The starting design is an 89-residue helical minibinder against an AraC family transcriptional regulator from Cytophagales.

Target sequence, possibly a single domain: MQSAPKNQPTRLYERYRQLIKAHLTDLVKGDAETMLDIEDFADQLCVHPTHLTNTVKAVTGTSACGVFQLEIGHVAKKLLTDRTRTVQEVAMQLDFEPSQFTKWFKRIYGITPKAFRQGQILKS

Starting binder: MSEELSEEERERRRRARRAYRHLEFYLAINDDNGEEAIRAALRRLGEPELYDEVIRLLRSGLPEAAVEFALERGDFFADLLRALDELEE

The two are predicted to dock like this:
């Protein structure tokens, strides 16, 4: 069993992550205008939203929405290191209302986007 | 035929969907504590009776149904987010 191929739940989870990353790339480039919801990803994966959510939870211990938020956070942190964009521009690029982006980012990372950016600049 | 929505109505729906997503994100992070916070926020809005329906909508993963619910009630999800923000202060 140690060399068995990946099981179906792991394959669905990996496809989900790939779709998230592709979508966030499109959003950052301006090729997409709005952020997709879990229902949209499930539709692209040809599964019911409940099946997607249950599978992601079983594989990762984290909800499908939770996984999505972590991927958004990774992209947000990368954008915040870009000195040509304001925090408001980063928020709007990711289809967030700016004040809600700040609150959301702080809930996940414990510091504001501005403080995160300042910490990254000092490290370089 | 579904293209009969005005630009103003399309924007109103987009705002409602964004507010719904922020609330859904909030619950995903905070789970049961988030439900209690939403209960308190609904009391602050004078809508305590909507609690069960709102939680059901936020946990449903069906944003279109939630948007239809909100559009019948002004800027409901935006108002709920504002009430949540006030309680966190």
């Amino acid at each position: 069993m140690q060399s068995a191929p990946k099981n179906q739940p792991t394959r669905l989870y990996e496809r989900y992550r790939q779709l998230i990353k592709a979508h966030l790339t499109d959003l950052v480039k301006g090729d997409a205008e709005t952020m997709l919801d879990i229902e949209d990803f499930a539709d692209q994966l040809c599964v019911h939203p409940t099946h997607l959510t249950n599978t992601v939870k079983a594989v990762t211990g984290t909800s499908a929405c939770g996984v999505f938020q972590l991927e958004i956070g990774h992209v947000a942190k990368k954008l915040l290191t870009d000195r040509t964009r304001t925090v408001q521009e980063v928020a709007m690029q990711l289809d967030f209302e700016p004040s809600q982006f700040t609150k959301w980012f702080k809930r996940i990372y414990g510091i504001t986007p501005k403080a995160f950016r300042q910490g990254q600049i000092l490290k370089s | 035929m579904s293209e009969e929505l005005s630009e103003e109505e399309r924007e109103r729906r987009r705002r409602a969907r964004r507010a719904y997503r922020h609330l859904e994100f909030y619950l995903a992070i905070n789970d049961d504590n988030g439900e209690e916070a939403i209960r308190a926020a609904l009391r602050r809005l004078g809508e305590p009776e909507l609690y069960d329906e709102v939680i059901r909508l936020l946990r449903s993963g069906l944003p279109e149904a939630a948007v239809e619910f909100a559009l019948e009630r002004g800027d409901f999800f935006a108002d709920l987010l504002r009430a949540l923000d006030e309680l966190e202060e």

All structures and outcomes here are computed predictions, with no measured affinities behind them.

Helix 1 of the binder supplies most of the interface. Its R17 pairs with target D37 and D40, while its R18 and R21 both reach target D95. Further along, binder H22, F25 and I29 lie against a largely hydrophobic surface that includes target F96, W104 and I108. From helix 4, P63 rests on target D37 and E39, and from helix 5, L81, D85 and E88 meet target Q100, K103 and R107. Every mutation is in the binder, and each variant is compared with its parent, the best design up to that point.

## Variant 1: R56E

The binder with R56E should bind the target less avidly than the parent. Position 56 is in helix 3, where neither arginine nor glutamate keeps in touch with the target, so the contacts do not explain the cost of this charge reversal. R56 stays.

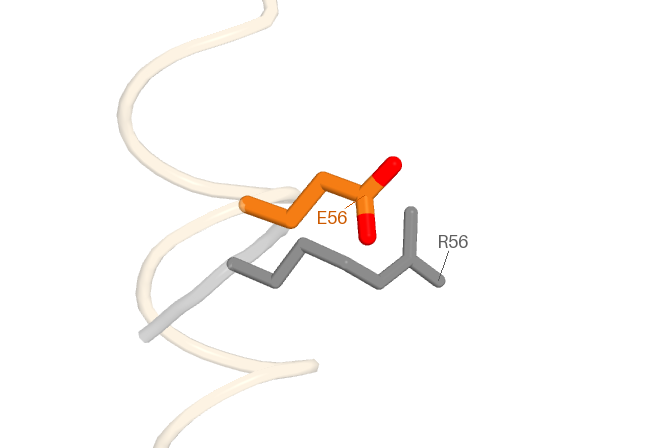
R56E, with no target residue near enough to draw; close-ups show the old side chain in gray, the new one in orange and target residues in blue. Dashes in these pictures mark polar contacts in a single prediction; the discussion ignores those that don't recur across predictions.

## Variant 2: H22T

H22T is predicted to weaken the interaction greatly. The histidine, in helix 1, lies against target F96 and Q100, whereas the threonine variant cannot be placed reliably on the target. A short, branched side chain probably cannot cover the same surface as the ring, and it is also less suited to a helix. H22 is retained.

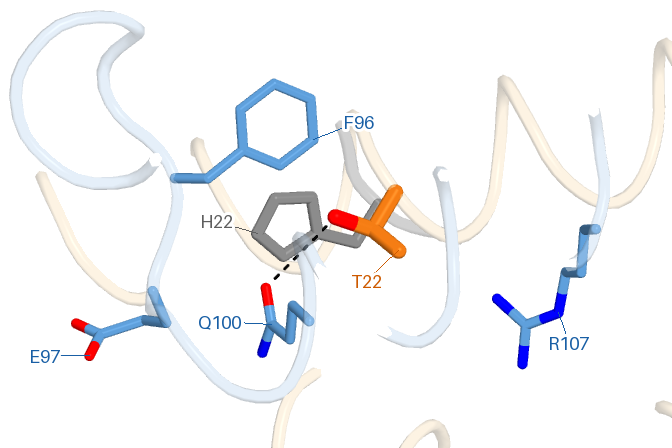
H22T beside target F96, E97, Q100 and R107.

## Variant 3: R18A

With R18A in place, the binder is expected to bind far more loosely. In helix 1, R18 forms a salt bridge with target D95, hydrogen-bonds to its backbone and leans on target F96 and E97. Alanine has neither the charge nor the reach for this, which may be why no dependable binding pose emerges. The mutation is dropped.

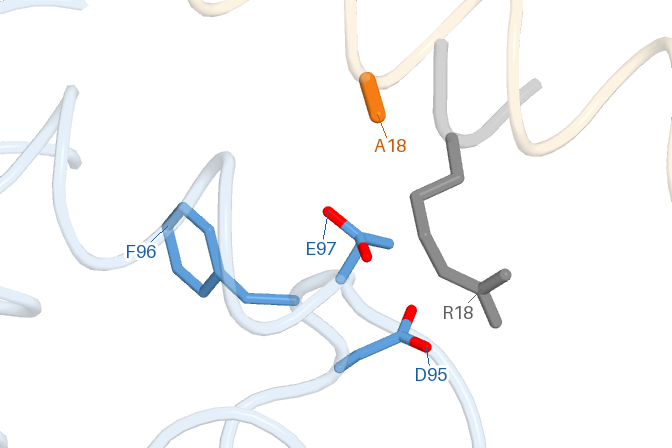
R18A with target D95, F96 and E97.

## Variant 4: D85G

The D85G variant's predicted engagement with the target fades sharply. In the parent, D85 of helix 5 hydrogen-bonds to target Q100 and touches target K103; with glycine, the binder's placement becomes uncertain. Glycine both removes the side chain and tends to loosen helices, and either effect could be responsible. The parent stands.

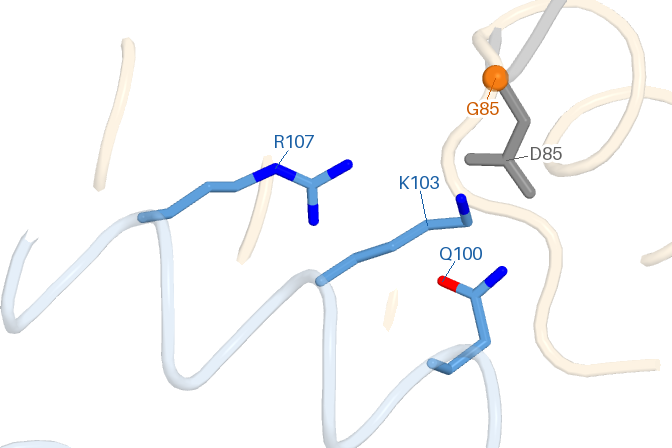
D85G overlaid on the parent's pose, near target Q100, K103 and R107.

## Variant 5: R21H

Bottom line on R21H: much poorer predicted binding. From helix 1, R21 rests on target M35 and holds target D95 by both a salt bridge and a hydrogen bond to its backbone. The variant has no trustworthy pose, but histidine, shorter and mostly uncharged, seems unlikely to reproduce that grip. R21 stays.

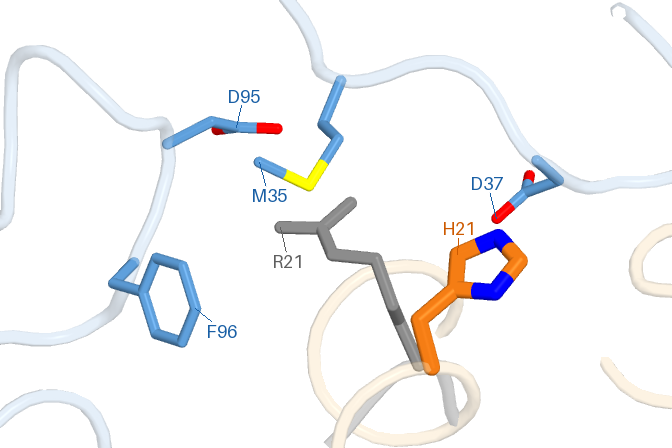
R21H overlaid on the parent's pose, with target M35, D37, D95 and F96.

## Variant 6: R14K and E88I

The binder with R14K and E88I is expected to bind less avidly than the parent. R14 in helix 1 only grazes target T34, while E88 in helix 5 forms a salt bridge with target R107. How the variant sits is unclear. Losing that bridge is a plausible cause, but neither mutation is tested alone, and neither is kept.

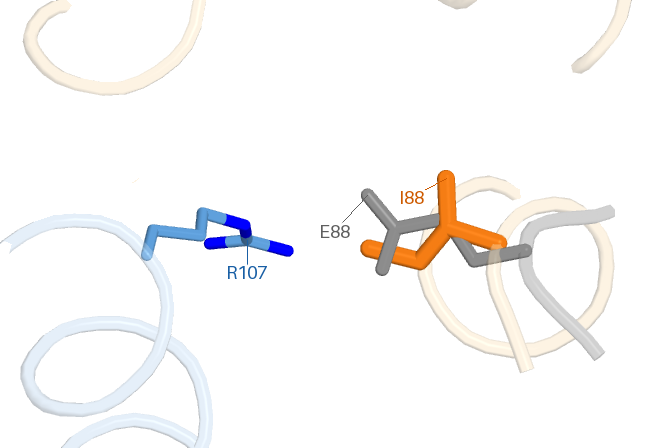
E88I overlaid on the parent's pose, next to target R107.

## Variant 7: R18K

The thing to know about R18K is that it weakens the modelled interaction. Lysine preserves the salt bridge with target D95 but gives up the hydrogen bond to its backbone and the packing on target F96 and E97. Binder F25 also loses touch with target F96. Charge alone appears insufficient here, where arginine's flat guanidinium group offers extra hydrogen bonding and surface. R18 remains.

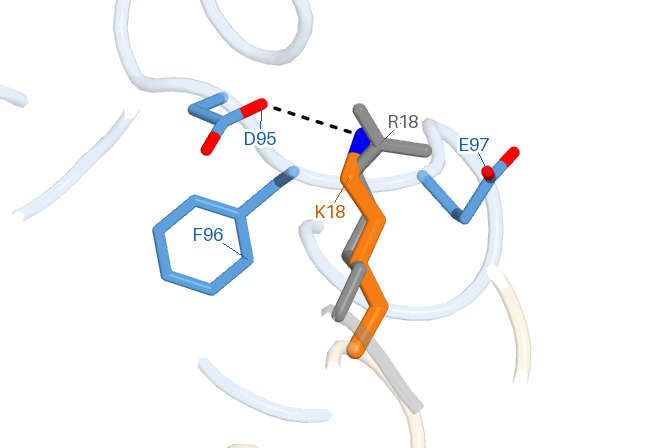
R18K against target D95, F96 and E97.

## Variant 8: R17K

Once R17K is introduced, the binder is predicted to bind about as before. The salt bridges from this helix 1 position to target D37 and D40 disappear, and lysine finds no lasting replacement. Those bridges may contribute little, as is common for ion pairs exposed to water. With no gain, R17K is not carried forward.

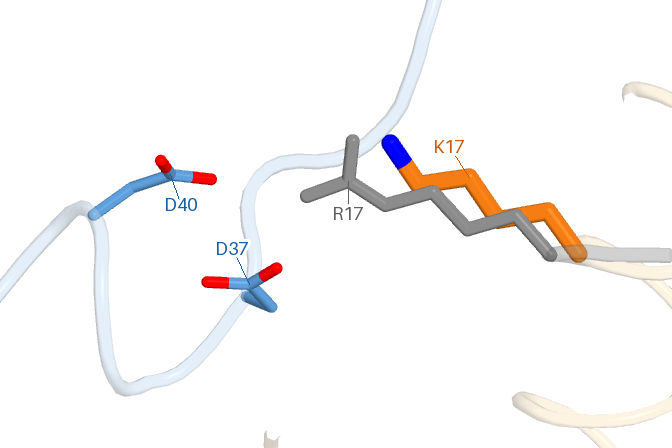
R17K near target D37 and D40.

## Variant 9: E24A and A28D

With E24A and A28D, both in helix 1, predicted engagement with the target intensifies. E24 touches target C65 but puts a negative charge close to target D37; alanine removes that charge and just brushes the cysteine. At binder position 28, aspartate keeps alanine's contact with target C65 and adds hydrogen bonds to target S63, Q69 and the backbone of G66.

Elsewhere, binder R18 and D85 gain salt bridges with target E97 and K103 respectively, while binder F25 loses its backbone hydrogen bond to target Q69. Less repulsion and new hydrogen bonds could both help, and their shares cannot be separated. This variant becomes the parent.

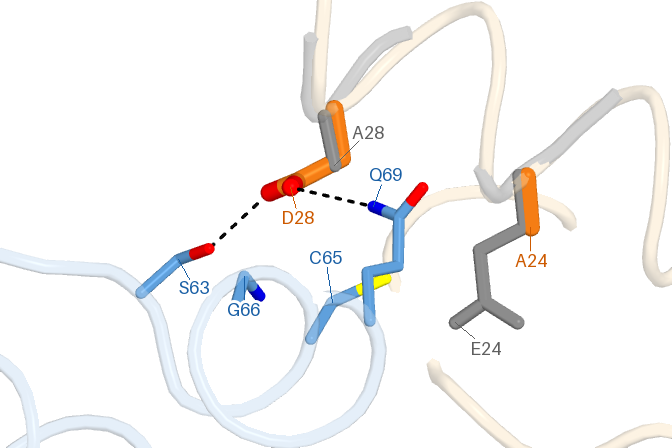
A28D and E24A with target S63, C65, G66 and Q69.

## Variant 10: P63G

Bottom line on P63G: improved predicted binding. The proline in helix 4 rests on target D37, whereas glycine makes a backbone hydrogen bond to target E39. Proline lacks an amide hydrogen, so replacing it probably frees the backbone to donate to that carboxylate. The gain comes although binder R18 loses its bridge to target E97 and binder D85 its packing on target K103. P63G is carried forward.

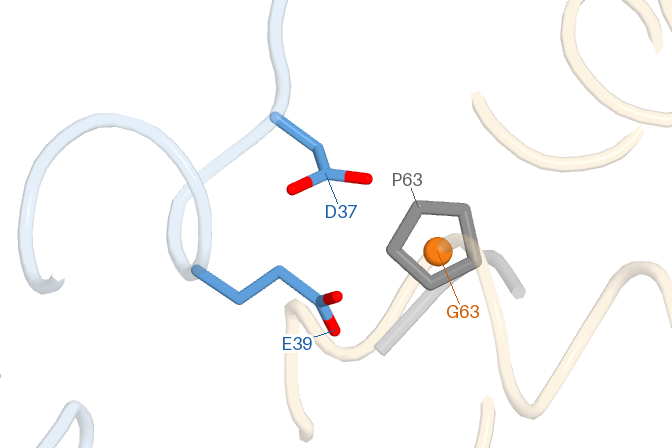
P63G beside target D37 and E39.

## Variant 11: Y26F

The binder with Y26F is expected to bind about as avidly as the parent. Either ring at this helix 1 position lies against target R107, suggesting that the hydroxyl is dispensable. Binder H22 picks up a contact with target W104, and binder R18 loses one with target F96. Y26 stays.

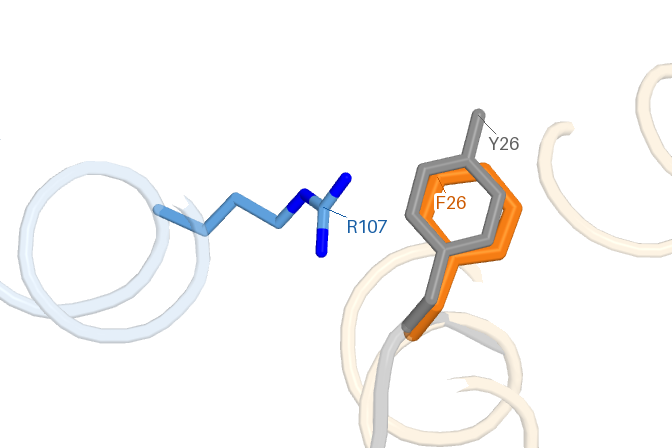
Y26F next to target R107.

## Variant 12: R21E

R21E severely weakens the computed interaction. The arginine's hold on target M35 and D95 gives way to an uncertain pose. Glutamate would bring a negative charge toward target D95, but since histidine also fares badly, losing arginine may matter as much as any repulsion. The parent is unchanged.

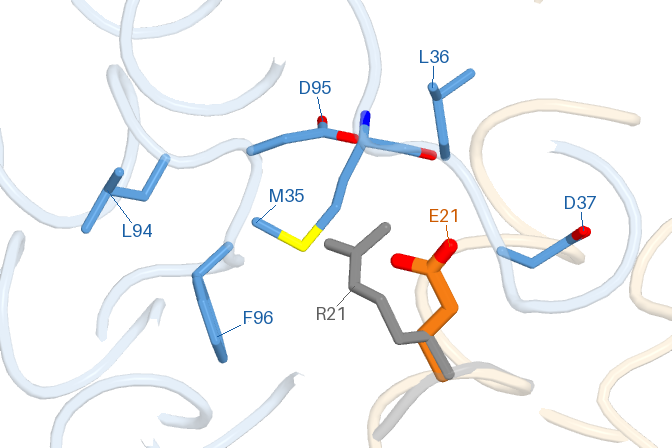
R21E overlaid on the parent's pose, among target residues including M35, D37, D95 and F96.

## Variant 13: L62Y

With L62Y in place, the binder is predicted to bind much as before. In the loop leading into helix 4, tyrosine keeps leucine's packing on target E39 and P49 and adds a hydrogen bond to target H48. Meanwhile, binder R18 slips off target F96. The extra bond brings no clear net benefit, and L62 is retained.

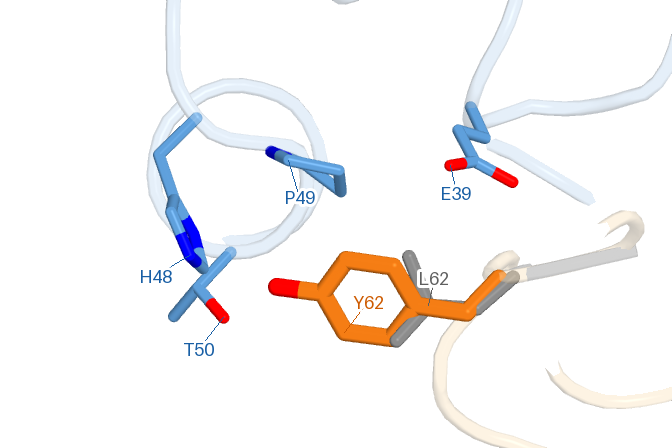
L62Y with target E39, H48, P49 and T50.

## Variant 14: L62R and D85Y

With L62R and D85Y, modelled engagement remains roughly steady. Arginine in the loop keeps contact with target E39, leaves target P49 and hydrogen-bonds to target H48. Tyrosine in helix 5 replaces the salt bridge to target K103 with packing.

Binder H22 and L81 gain contacts with target W104 and Q100, while binder R14 and R18 lose theirs with target T34 and F96. The hydrogen bond from binder G63 to target E39 also goes. These changes may offset one another, and neither mutation is kept.

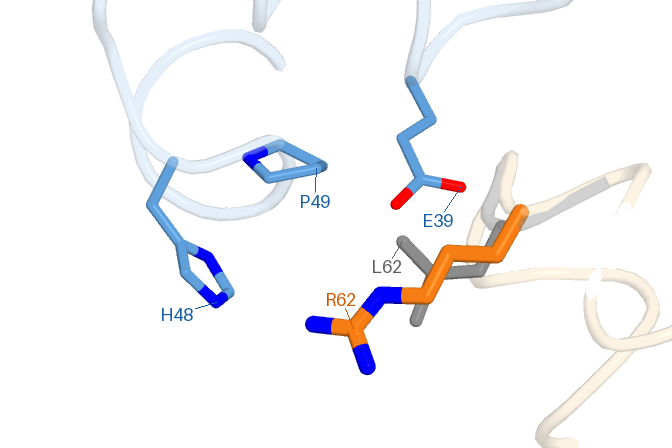
L62R with target E39, H48 and P49.

## Variant 15: F25S

Bottom line on F25S: far poorer predicted binding. From helix 1, the phenylalanine nestles among target C65, F68, Q69, I72, F96 and W104. Serine touches only Q69 of these and hydrogen-bonds to target R107. Binder D28 also loses its bond to target Q69, and binder I29 and E88 lose their contacts with target R107.

New packing by binder H22 and D85 does not compensate. A small polar side chain most likely leaves the hydrophobic pocket unfilled, and F25 stays.

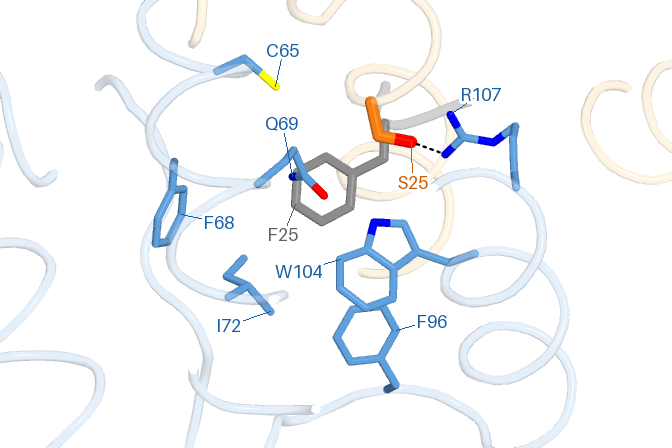
F25S amid target C65, F68, Q69, I72, F96, W104 and R107.

## Variant 16: D85N

The binder with D85N is predicted to bind about as avidly as the parent. Asparagine rests on target K103 in place of the salt bridge, binder H22 gains a hydrogen bond to the backbone of target E97, and binder L81 meets target Q100. Together with the glycine and tyrosine variants, this suggests that position 85 needs a side chain more than a negative charge. The parent keeps D85.

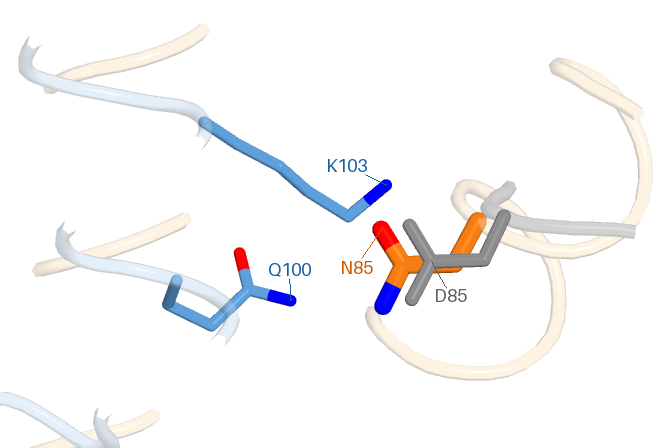
D85N near target Q100 and K103.

## Variant 17: R17P and R18D

Together, R17P and R18D greatly weaken the predicted interaction. In the parent, R17 pairs with target D37, and R18 pairs with target D95 and touches target F96. The variant cannot be positioned with confidence. Proline may disrupt helix 1 and aspartate may repel target D95, though the earlier substitutions suggest that losing R18 could be enough. Both mutations are discarded.

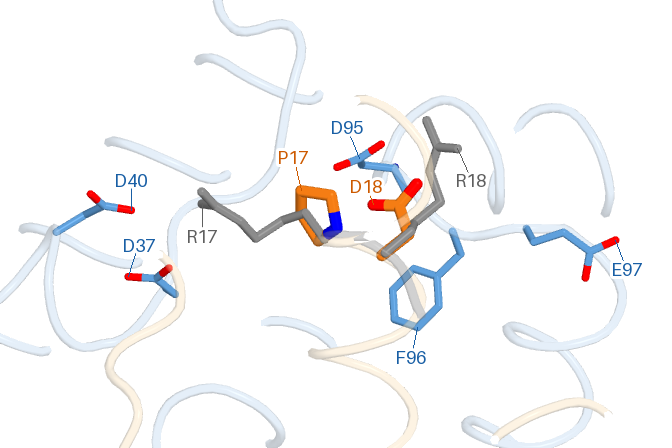
R18D and R17P overlaid on the parent's pose, with target D37, D40, D95, F96 and E97.

## Variant 18: D32P

Once D32P is introduced, the binder is expected to bind more tightly. Neither residue at this helix 2 position makes a persistent target contact. Elsewhere, binder H22 gains a hydrogen bond to the backbone of target E97, and binder L81 and D85 settle against target Q100 and K103. Proline might stiffen the turn out of helix 1, but the contacts give no direct explanation. This variant becomes the parent.

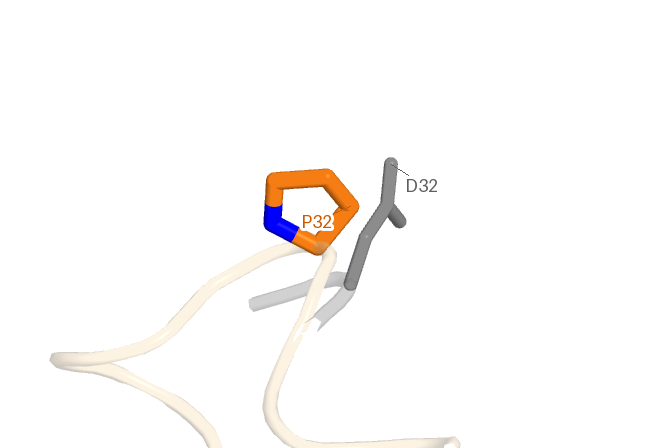
D32P, with no target residue close enough to be shown.

## Variant 19: G63S

The G63S variant's predicted engagement holds about steady. Serine in helix 4 preserves the backbone hydrogen bond to target E39, adds hydrogen bonds to target D37 and E39, and packs against that aspartate. Binder R17 loses its bridge to target D40. The similar showing of glycine and serine fits the idea that the free backbone amide is what counts. G63 stays.

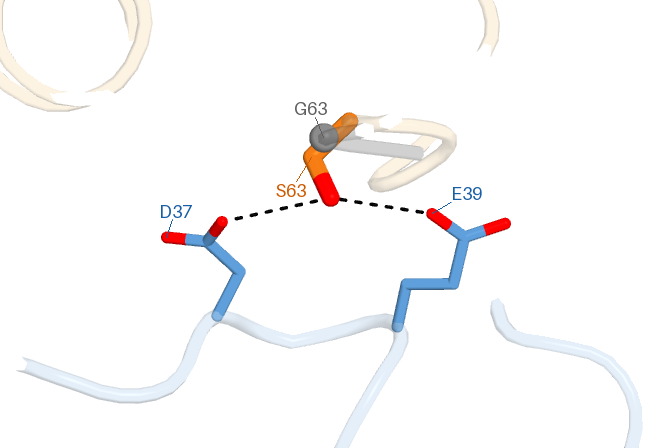
G63S beside target D37 and E39.

## The resulting design

The best design overall is variant 18, which carries E24A, A28D, D32P and P63G. It is predicted to bind far better than the starting design, and its interface is modelled with confidence.

Final binder: MSEELSEEERERRRRARRAYRHLAFYLDINDPNGEEAIRAALRRLGEPELYDEVIRLLRSGLGEAAVEFALERGDFFADLLRALDELEE

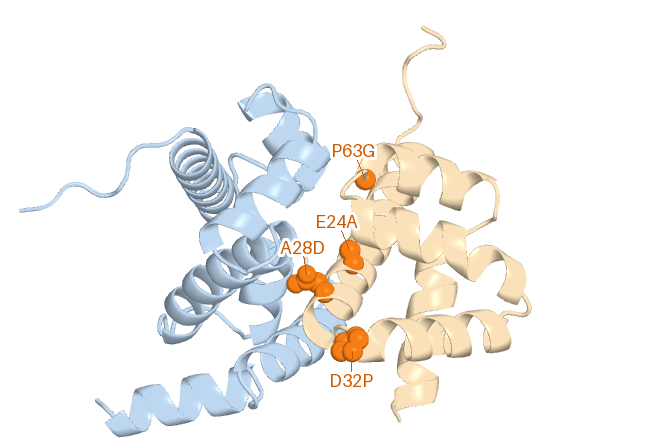
The whole final complex, with the target in pale blue, the binder in pale orange and the side chains that differ from the start as orange spheres.

## What this target wants from a binder

The predictions favor an interface carried by helix 1. A large hydrophobic ring at binder position 25 fills the pocket around target F68, I72, F96 and W104, with histidine at 22 alongside. Arginines at binder positions 18 and 21 grip target D95, and even lysine falls short at 18. Alanine at binder position 24 and aspartate at 28 are favored as a pair, avoiding a like charge near target D37 and hydrogen-bonding to target S63, G66 and Q69.

Around this core, the predictions favor glycine or serine at binder position 63, offering a backbone amide to target E39, and proline at 32, away from the contact surface. Binder positions 17, 26, 62 and 85 tolerate some substitution. The changes to avoid are a small polar residue at 25, threonine at 22, loss of arginine at 18 or 21, glycine at 85, glutamate at 56, and R14K combined with E88I.